Reading a Nanobody Interface, One Substitution at a Time

The target is the (S)-ureidoglycine aminohydrolase cupin domain-containing protein from Pseudonocardia, shown here as a sequence that may be one domain of it.

Target sequence, numbered from its first residue: MSQLLGNAFSAELDWKPKTPTLRTGARYLDSLTADTAVDVWGAEVGEYEGVTADEIFVVLEGKAEVTFHRTGETIVIGPGDIVRLFAGDTDTWRTIETIRKVSFYVPPVESGS

Starting nanobody, also numbered straight along the chain: EVQLVESGGGQVETGGSLRLSCQASGSLFRISFVAWFRQRPGKEREFVATIPPRGGSTTYGSSVKGRFTISRDNAKSTVYLQMNSLKPEDTAVYYCYARYYSEDSWGQGTQVTVSS

Structure prediction before any mutation:
Amino acid sequence: MSQLLGNAFSAELDWKPKTPTLRTGARYLDSLTADTAVDVWGAEVGEYEGVTADEIFVVLEGKAEVTFHRTGETIVIGPGDIVRLFAGDTDTWRTIETIRKVSFYVPPVESGS
Amino acid sequence: EVQLVESGGGQVETGGSLRLSCQASGSLFRISFVAWFRQRPGKEREFVATIPPRGGSTTYGSSVKGRFTISRDNAKSTVYLQMNSLKPEDTAVYYCYARYYSEDSWGQGTQVTVSS
């Protein structure tokens, strides 16, 4: 059934410490299929490391640099940017202005069959 | 927060098989991507396999594809790694990892040793 899932700008995030000096926050909106989900995510100014998932996200607010460890590539992201992440890598997020993004978790790309 | 405990590690001969288990606790397991990583001696931690929250399409590191199979039983809050055709190069500490929202959890690791 079609429904309104929420508002990505106003969703209240559940903020928790990620490092001793910064928090990240999330709000789960829905699970669309076995492999898909939607959440809203935020990160305070600072730096932390994470593990990538299969997702597409749209940045709504803020600014960050993201370095992908497998390639060493760094991208700079801000409002309106759309990013596709693939599971199986690690990254470093350097948040310059508090980030808010909406994320769509998607099925993994089939590898080497 | 999801807590993870690995089991099933041990010593096995080349060509043998092992099945690792990752027992999860906490209500967020059902929405977690779960992965296995490993750290070989003197190496950085590397990706092994991942499975989406409800199963479905799995992904494998190139060095293990075709030999390892990840699966999950959400009713038992457990993820498995079936490791077949083991090689000495598979000797490592194997870590279970869960990601839910922007948060993650790591297990303590379980040692796998493959003798020649």
């Amino acid at each position: 059934m079609s429904q309104l899932l929420g508002n990505a700008f106003s969703a209240e995030l559940d903020w928790k410490p990620k490092t001793p000096t910064l928090r990240t926050g999330a709000r789960y909106l829905d699970s669309l299929t076995a492999d898909t989900a939607v959440d809203v995510w935020g990160a305070e100014v600072g730096e932390y490391e994470g593990v990538t998932a299969d997702e597409i996200f749209v940045v709504l607010e803020g600014k960050a640099e993201v370095t992908f460890h497998r390639t060493g590539e760094t991208i700079v992201i801000g409002p309106g940017d759309i990013v596709r992440l693939f599971a199986g890598d690690t990254d470093t997020w350097r948040t310059i202005e508090t980030i808010r993004k909406v994320s769509f978790y998607v099925p993994p790309v089939e590898s080497g069959s | 927060e999801v807590q993870l405990v690995e089991s099933g590690g041990g010593q096995v001969e080349t060509g043998g098989s092992l099945r690792l288990s990752c027992q999860a606790s906490g209500s967020l397991f059902r929405i977690s991507f779960v992965a296995w990583f490993r750290q070989r001696p003197g190496k950085e931690r590397e990706f092994v396999a991942t499975i989406p929250p409800r199963g479905g399409s799995t992904t494998y590191g190139s060095s293990v594809k075709g030999r390892f199979t990840i699966s999950r039983d959400n009713a038992k809050s457990t993820v498995y790694l079936q490791m077949n055709s083991l090689k000495p190069e598979d000797t490592a500490v194997y870590y279970c990892y869960a990601r839910y929202y922007s948060e993650d959890s790591w297990g303590q690791g379980t040692q796998v040793t493959v003798s020649s």

Every structure here is a computed model and every verdict on binding comes from a predicted interface score, so nothing below has been measured in a laboratory.

1. The starting nanobody is the first parent sequence. Its G56, in CDR2, makes only marginal contact with D35 of the target. What does the substitution G to T at position 56 do? Predicted affinity stays about the same, and the parent sequence is kept. T56 does form a hydrogen bond to the target's D35, as a polar side chain can, but the contacts don't show why this brings no predicted gain.

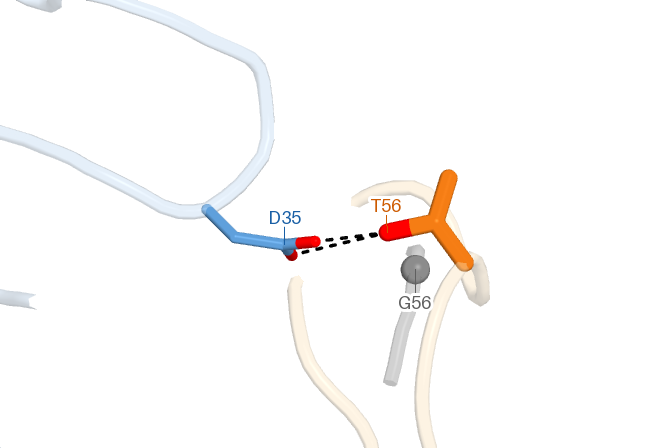
G to T at position 56 beside the target's D35, with the old side chain in gray, the new one in orange and the target residue in blue. Each close-up shows one of several predicted models, with close polar atoms joined by dashes; the text follows the consensus of the predictions, so the two can differ.

2. Also in CDR2, the binder's R54 hydrogen-bonds to the target's S31 and packs against its A34. How does the interface respond to R to P at position 54? Predicted affinity decreases, so the parent sequence stands. The model can't place P54 with confidence. One likely factor is that proline has no polar side-chain group to replace arginine's hydrogen bond.

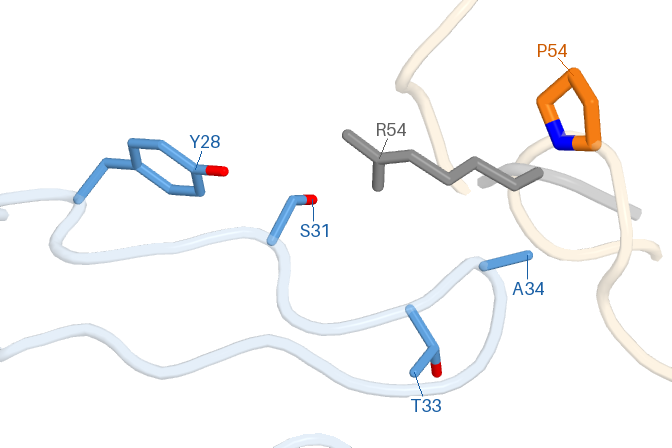
R to P at position 54, with the target's Y28, S31, T33 and A34.

3. In CDR3, the binder's Y97 lies against V51 of the target. Can a smaller, non-aromatic residue serve, as in Y to L at position 97? The predicted effect is neutral, and the parent sequence is unchanged. L97 has no confidently modelled position, but V51 is itself nonpolar, so a greasy leucine may be an acceptable partner.

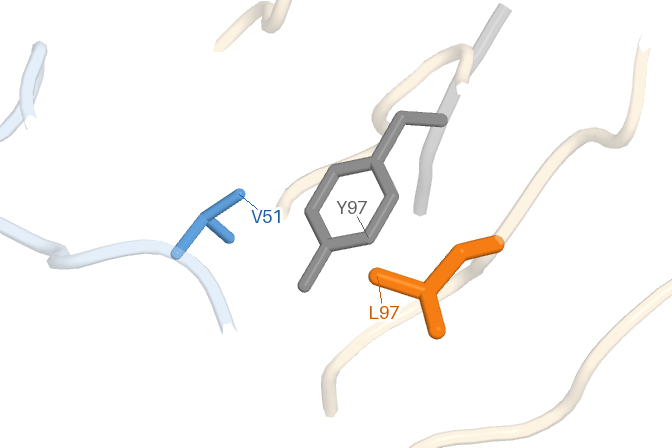
Y to L at position 97, with the target's V51.

4. The binder's S57, at the far end of CDR2, packs on the target's P108. What if this short side chain becomes a long, charged one, S to R at position 57? Predicted affinity hardly moves, and the parent sequence stays. R57 keeps P108, adds packing on E110 and hydrogen-bonds to the backbone of V109, while the binder's F37 gains contact with T90. Why these additions bring no predicted benefit is not clear from the contacts.

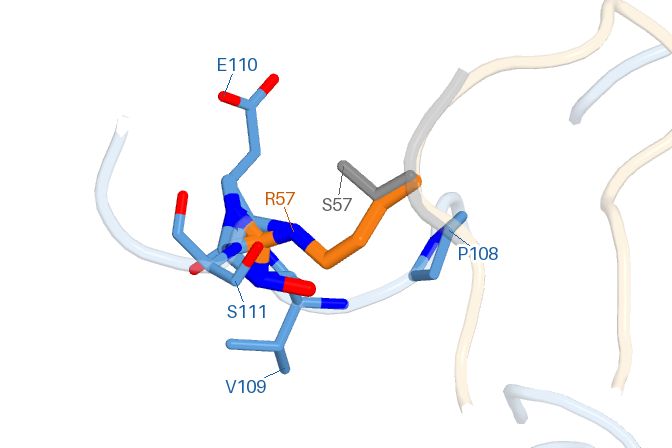
S to R at position 57, the old binder overlaid on the new pose, with the target's P108, V109, E110 and S111.

5. Two substitutions now arrive together: F to L at position 33 in CDR1, and R to T at position 99 in CDR3. F33 packs on the target's Y105. R99 hydrogen-bonds to the backbone of V51, packs on A53 and forms a salt bridge with E55. What does the double mutant do? The predicted effect is negative, and the parent sequence remains. Neither new side chain is placed confidently. Both are smaller than the originals, so lost contact is a plausible cause, but this mutant can't say which substitution matters.

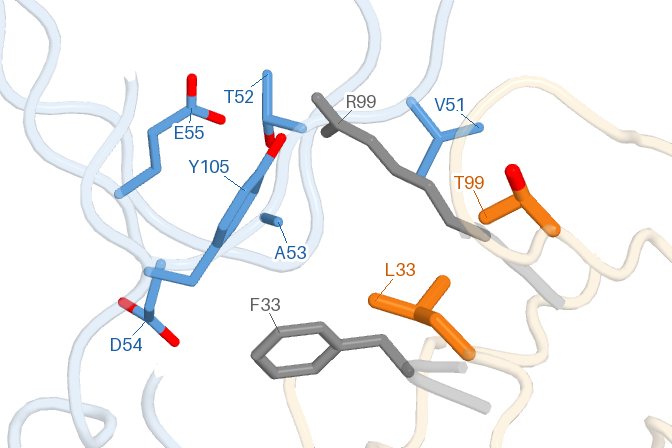
F to L at position 33 and R to T at position 99, with the target's V51, T52, A53, D54, E55 and Y105.

6. Consider R99 alone, with the same three partners on the target: V51, A53 and E55. What follows from R to M at position 99? Predicted affinity is about level with that of the parent sequence, which is retained. M99 still packs on A53, though the hydrogen bond and salt bridge are gone. Methionine's long nonpolar chain probably preserves enough contact to make up for the lost charge.

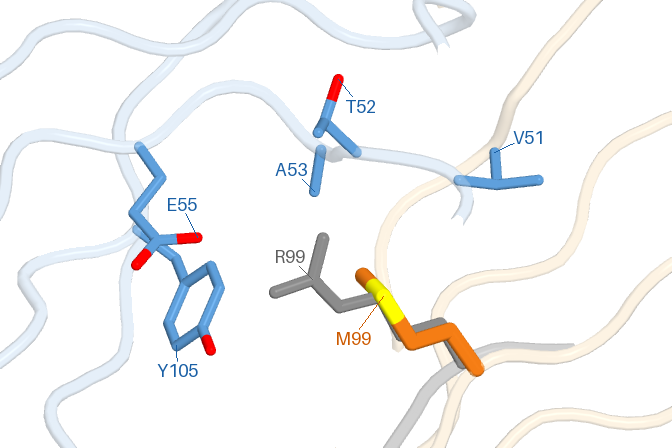
R to M at position 99, with the target's V51, T52, A53, E55 and Y105.

7. S32 of the binder, in CDR1, has no steady contact with the target. Does S to N at position 32 change anything? Predicted affinity increases, and this mutant becomes the parent sequence. N32 itself only grazes the target's Y28 and Y105, but the whole pose shifts. The binder's F33 now packs on V51, F37 on T90, and S102 on T24 instead of W41. The gain may come from this resettling more than from N32's own light contacts.

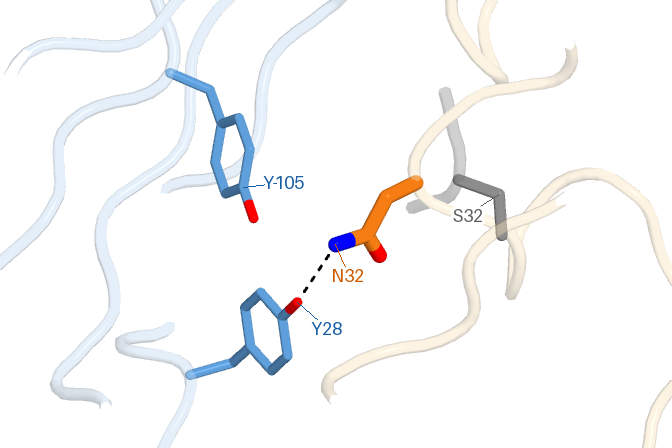
S to N at position 32, with the target's Y28 and Y105.

8. With N32 in place, the next mutant pairs T to Q at position 59 in CDR2 with E to A at position 103 in CDR3. T59 lightly touches the target's D54 and P108, and E103 lightly touches K16. Where does the pair lead? Predicted affinity decreases, and the parent sequence is kept. Q59 makes slight contact with A87, and A103 has no steady contact. The pose shifts, losing the hydrogen bond from S57's backbone to D35 and the packing of S102 on T24. Removing a negative charge near K16 may contribute, but the two substitutions can't be separated.

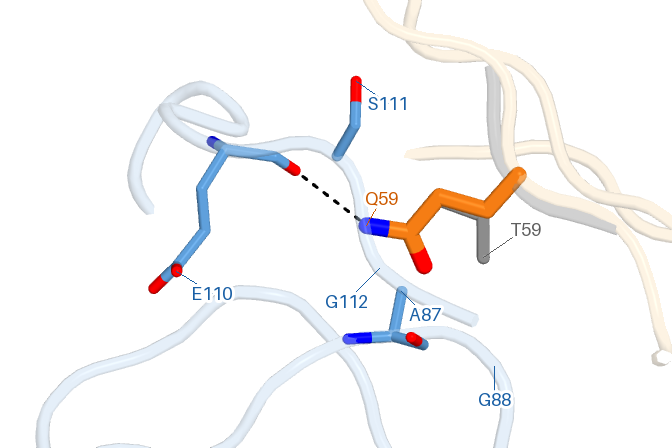
T to Q at position 59, the old binder overlaid on the new pose, with the target's A87, G88, E110, S111 and G112.

9. In CDR3, the binder's S102 packs on the target's T24 and G25. What does a larger polar side chain do here, with S to N at position 102? There is no real change in predicted affinity, and the parent sequence stays. N102 hydrogen-bonds to the backbone of D14 and packs on K16, G25 and A26, while E103 forms a salt bridge with K16. The packing on T24 is no longer seen, which may offset part of what is gained.

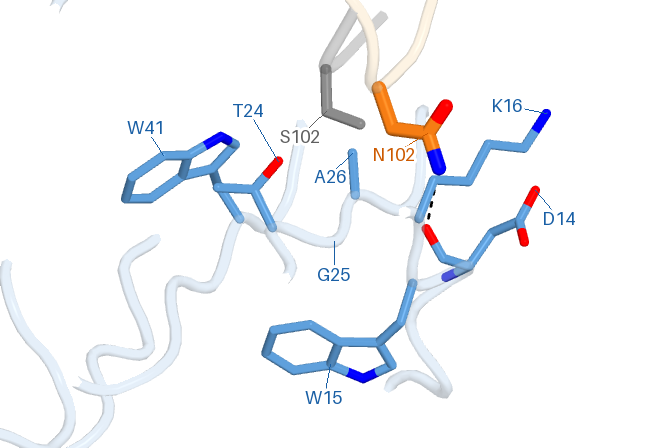
S to N at position 102, with the target's D14, W15, K16, T24, G25, A26 and W41.

10. Position 56 returns. In the current parent sequence, G56 lightly touches the target's A34 and D35. How does G to L at position 56 fare? The predicted effect is negative, so the parent sequence holds. L56 finds no steady contact, and the pose shifts. F33 moves onto A87, Y101 onto A37, and S102 hydrogen-bonds to D39, but S57's backbone hydrogen bond to D35 and S102's packing on T24 and G25 disappear. A bulky nonpolar side chain is probably a poor match for a spot beside acidic D35.

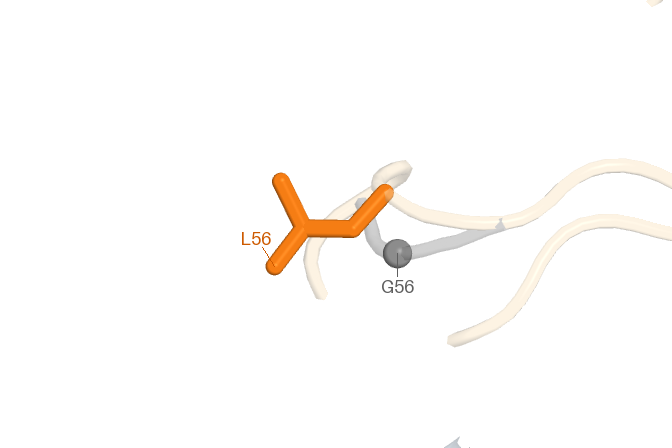
G to L at position 56, the old binder overlaid on the new pose, with no target residue close enough to be drawn.

11. D104, in the binder's CDR3, forms a salt bridge with K18 of the target. What becomes of the interface after D to M at position 104? Predicted affinity falls sharply, and the parent sequence is retained. M104 has no confident position. Methionine carries no charge to pair with K18, which likely explains at least part of the loss.

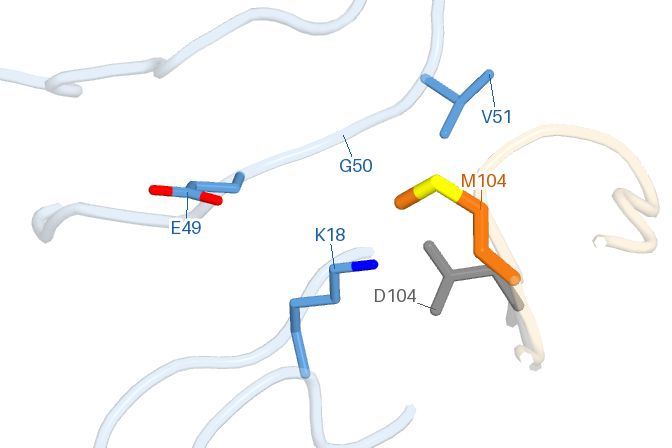
D to M at position 104, the mutant overlaid on the earlier pose, with the target's K18, E49, G50 and V51.

12. Another pair: R to S at position 30 in CDR1, and Y to L at position 101 in CDR3. R30 has no steady contact, whereas Y101 packs on the target's Y28. What is the combined effect? It is positive: predicted affinity increases, and the double mutant becomes the parent sequence. S30 still touches nothing steadily, L101 still packs on Y28, and R54 hydrogen-bonds to S31. Leucine's nonpolar side chain seems able to stand in for tyrosine here, but the gain can't be assigned to either substitution.

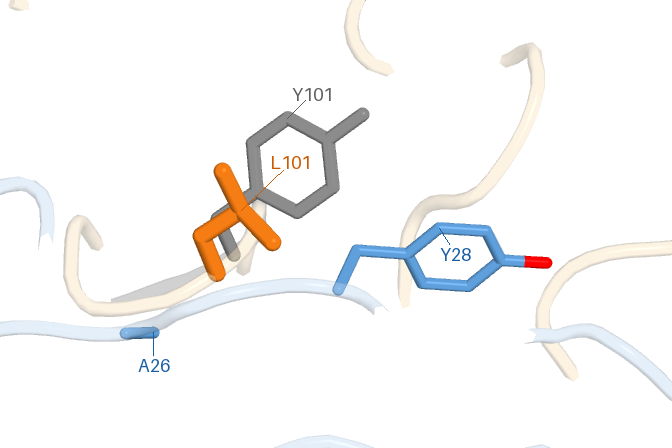
Y to L at position 101, with the target's A26 and Y28.

13. Y to L at position 97 and S to N at position 102 have each been seen alone, in earlier parent sequences. What happens when they are combined in the current one? Y97 packs on the target's V51. S102 packs on T24 and G25 and hydrogen-bonds to T24's backbone, as does its own backbone to T24. The combination brings a large drop in predicted affinity, and the parent sequence is kept. L97 still packs on V51, but N102 turns to D39 and W41, E103 leaves K16, and D104 loses its salt bridge with K18. That lost charge pairing is a likely contributor.

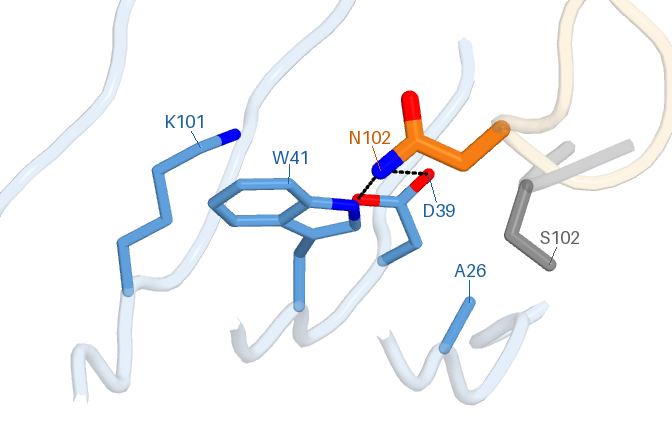
S to N at position 102, the old binder overlaid on the new pose, with the target's A26, D39, W41 and K101.

14. Next come G to S at position 56 and E to L at position 103. G56 lightly touches the target's A34 and D35, and E103 packs on K16. Does this pair help or hurt? Predicted affinity decreases, leaving the parent sequence in place. The backbone of S56 hydrogen-bonds to D35, and L103 still packs on K16. Leucine, however, lacks the negative charge that suits a lysine, a possible reason for the decline, though S56 can't be ruled out.

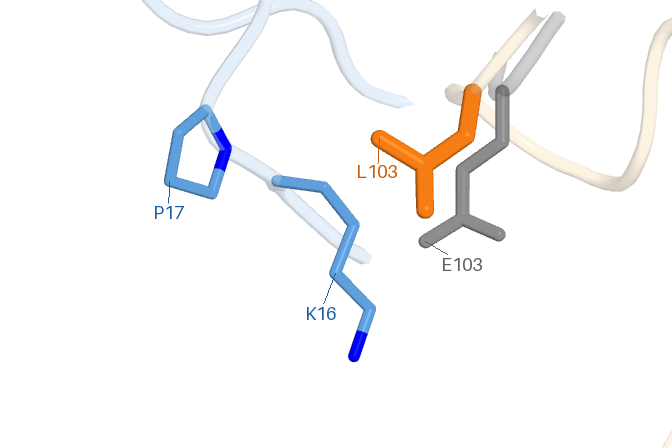
E to L at position 103, with the target's K16 and P17.

15. The salt bridge between the binder's D104 and the target's K18 can be probed more gently. Is D to E at position 104, which keeps the charge, a fair exchange? The predicted effect is strongly negative, and the parent sequence stays. E104 still forms the salt bridge, but F33 no longer packs on V51. Glutamate is longer than aspartate, so size at this position probably matters as well as charge.

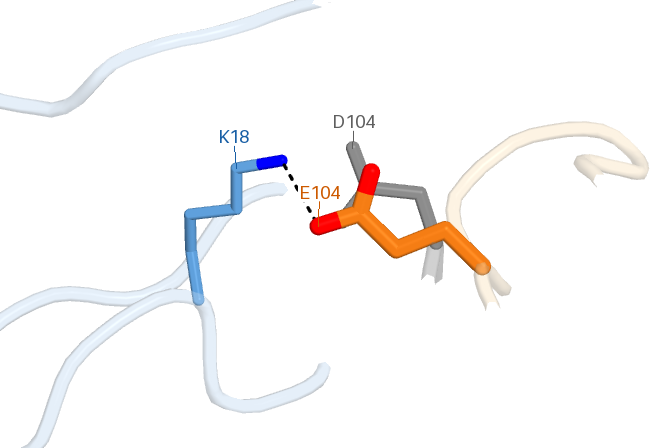
D to E at position 104, with the target's K18.

16. I31, in the binder's CDR1, has no steady contact with the target. Can I to L at position 31, a swap between nonpolar residues of equal size, make a difference? Predicted affinity increases, and this mutant becomes the parent sequence. L31 makes no steady contact either, and R54 even loses its hydrogen bond to S31. The contacts don't explain the gain.

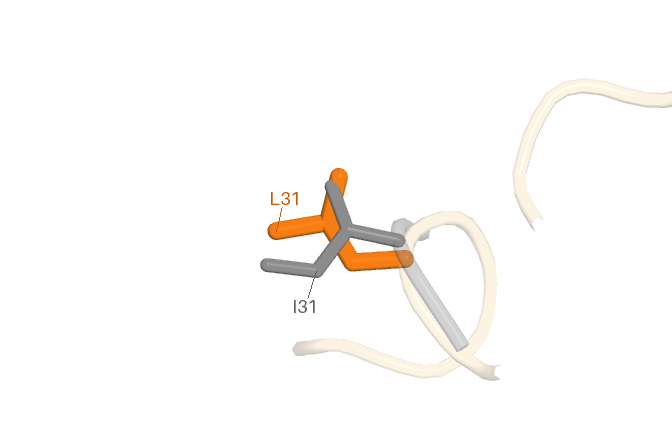
I to L at position 31, with no target residue close enough to be drawn.

17. The binder's T50, at the start of CDR2, lightly touches A87 of the target. What does trimming it do, with T to S at position 50? Predicted affinity is essentially unchanged, and the parent sequence remains. S50 makes the same light contact, as might be expected of two small residues that both carry a hydroxyl.

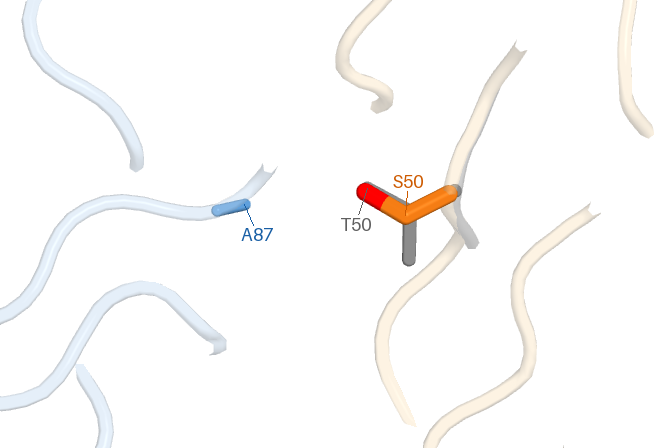
T to S at position 50, with the target's A87.

18. G55, in the binder's CDR2, has no steady contact. Is there room for a side chain, as in G to T at position 55? Predicted affinity decreases greatly, and the parent sequence is kept. T55 can't be placed confidently. Glycine is the smallest residue, so the added bulk may disturb this part of the loop.

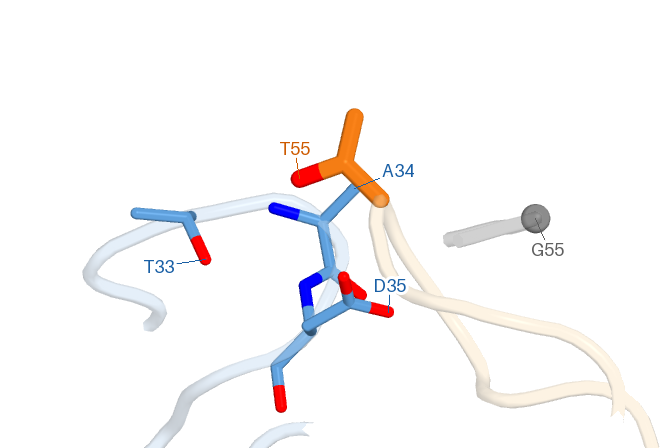
G to T at position 55, the mutant overlaid on the earlier pose, with the target's T33, A34 and D35.

The overall best is therefore the mutant from paragraph 16, which carries S30, L31, N32 and L101. Its predicted affinity is far above that of the starting nanobody, and its modelled interface is held with moderate confidence.

Final nanobody: EVQLVESGGGQVETGGSLRLSCQASGSLFSLNFVAWFRQRPGKEREFVATIPPRGGSTTYGSSVKGRFTISRDNAKSTVYLQMNSLKPEDTAVYYCYARYLSEDSWGQGTQVTVSS

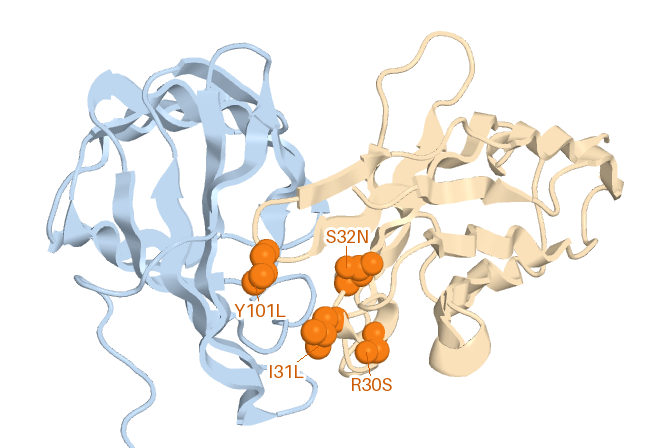
The whole final complex, with the target in pale blue, the binder in pale orange and the side chains that differ from the start as orange spheres.

What does this target want from a binder? The predictions favor a CDR3 that meets its lysines with acid. D104 opposite K18 is the clearest case, since neither an uncharged residue nor a longer acid replaces it. E103 beside K16 looks useful too, though it was only changed alongside other residues. Next to them, position 102 suits a small polar residue near T24 and G25; asparagine is tolerated alone but not together with L97. Position 101 accepts a nonpolar leucine against A26 and Y28. Position 97 needs a nonpolar surface for V51, and tyrosine is the safer choice. At position 99, arginine or methionine serves, so length seems to count for more than charge.

In CDR2, the predictions favor glycine at position 55, a small residue rather than leucine at position 56, and arginine rather than proline at position 54. Positions 50 and 57 are more forgiving. In CDR1, N32 and L31 are favored despite having little or no direct contact, while S30 is supported only as L101's companion. An aromatic residue at position 33 is a sensible default, since its one replacement came in a pair. F37, F47 and W106 supply nonpolar contacts with V51, T90 and G88, but were never varied. Above all, avoid disturbing D104, adding bulk at G55, or assuming that two changes harmless alone will be harmless together.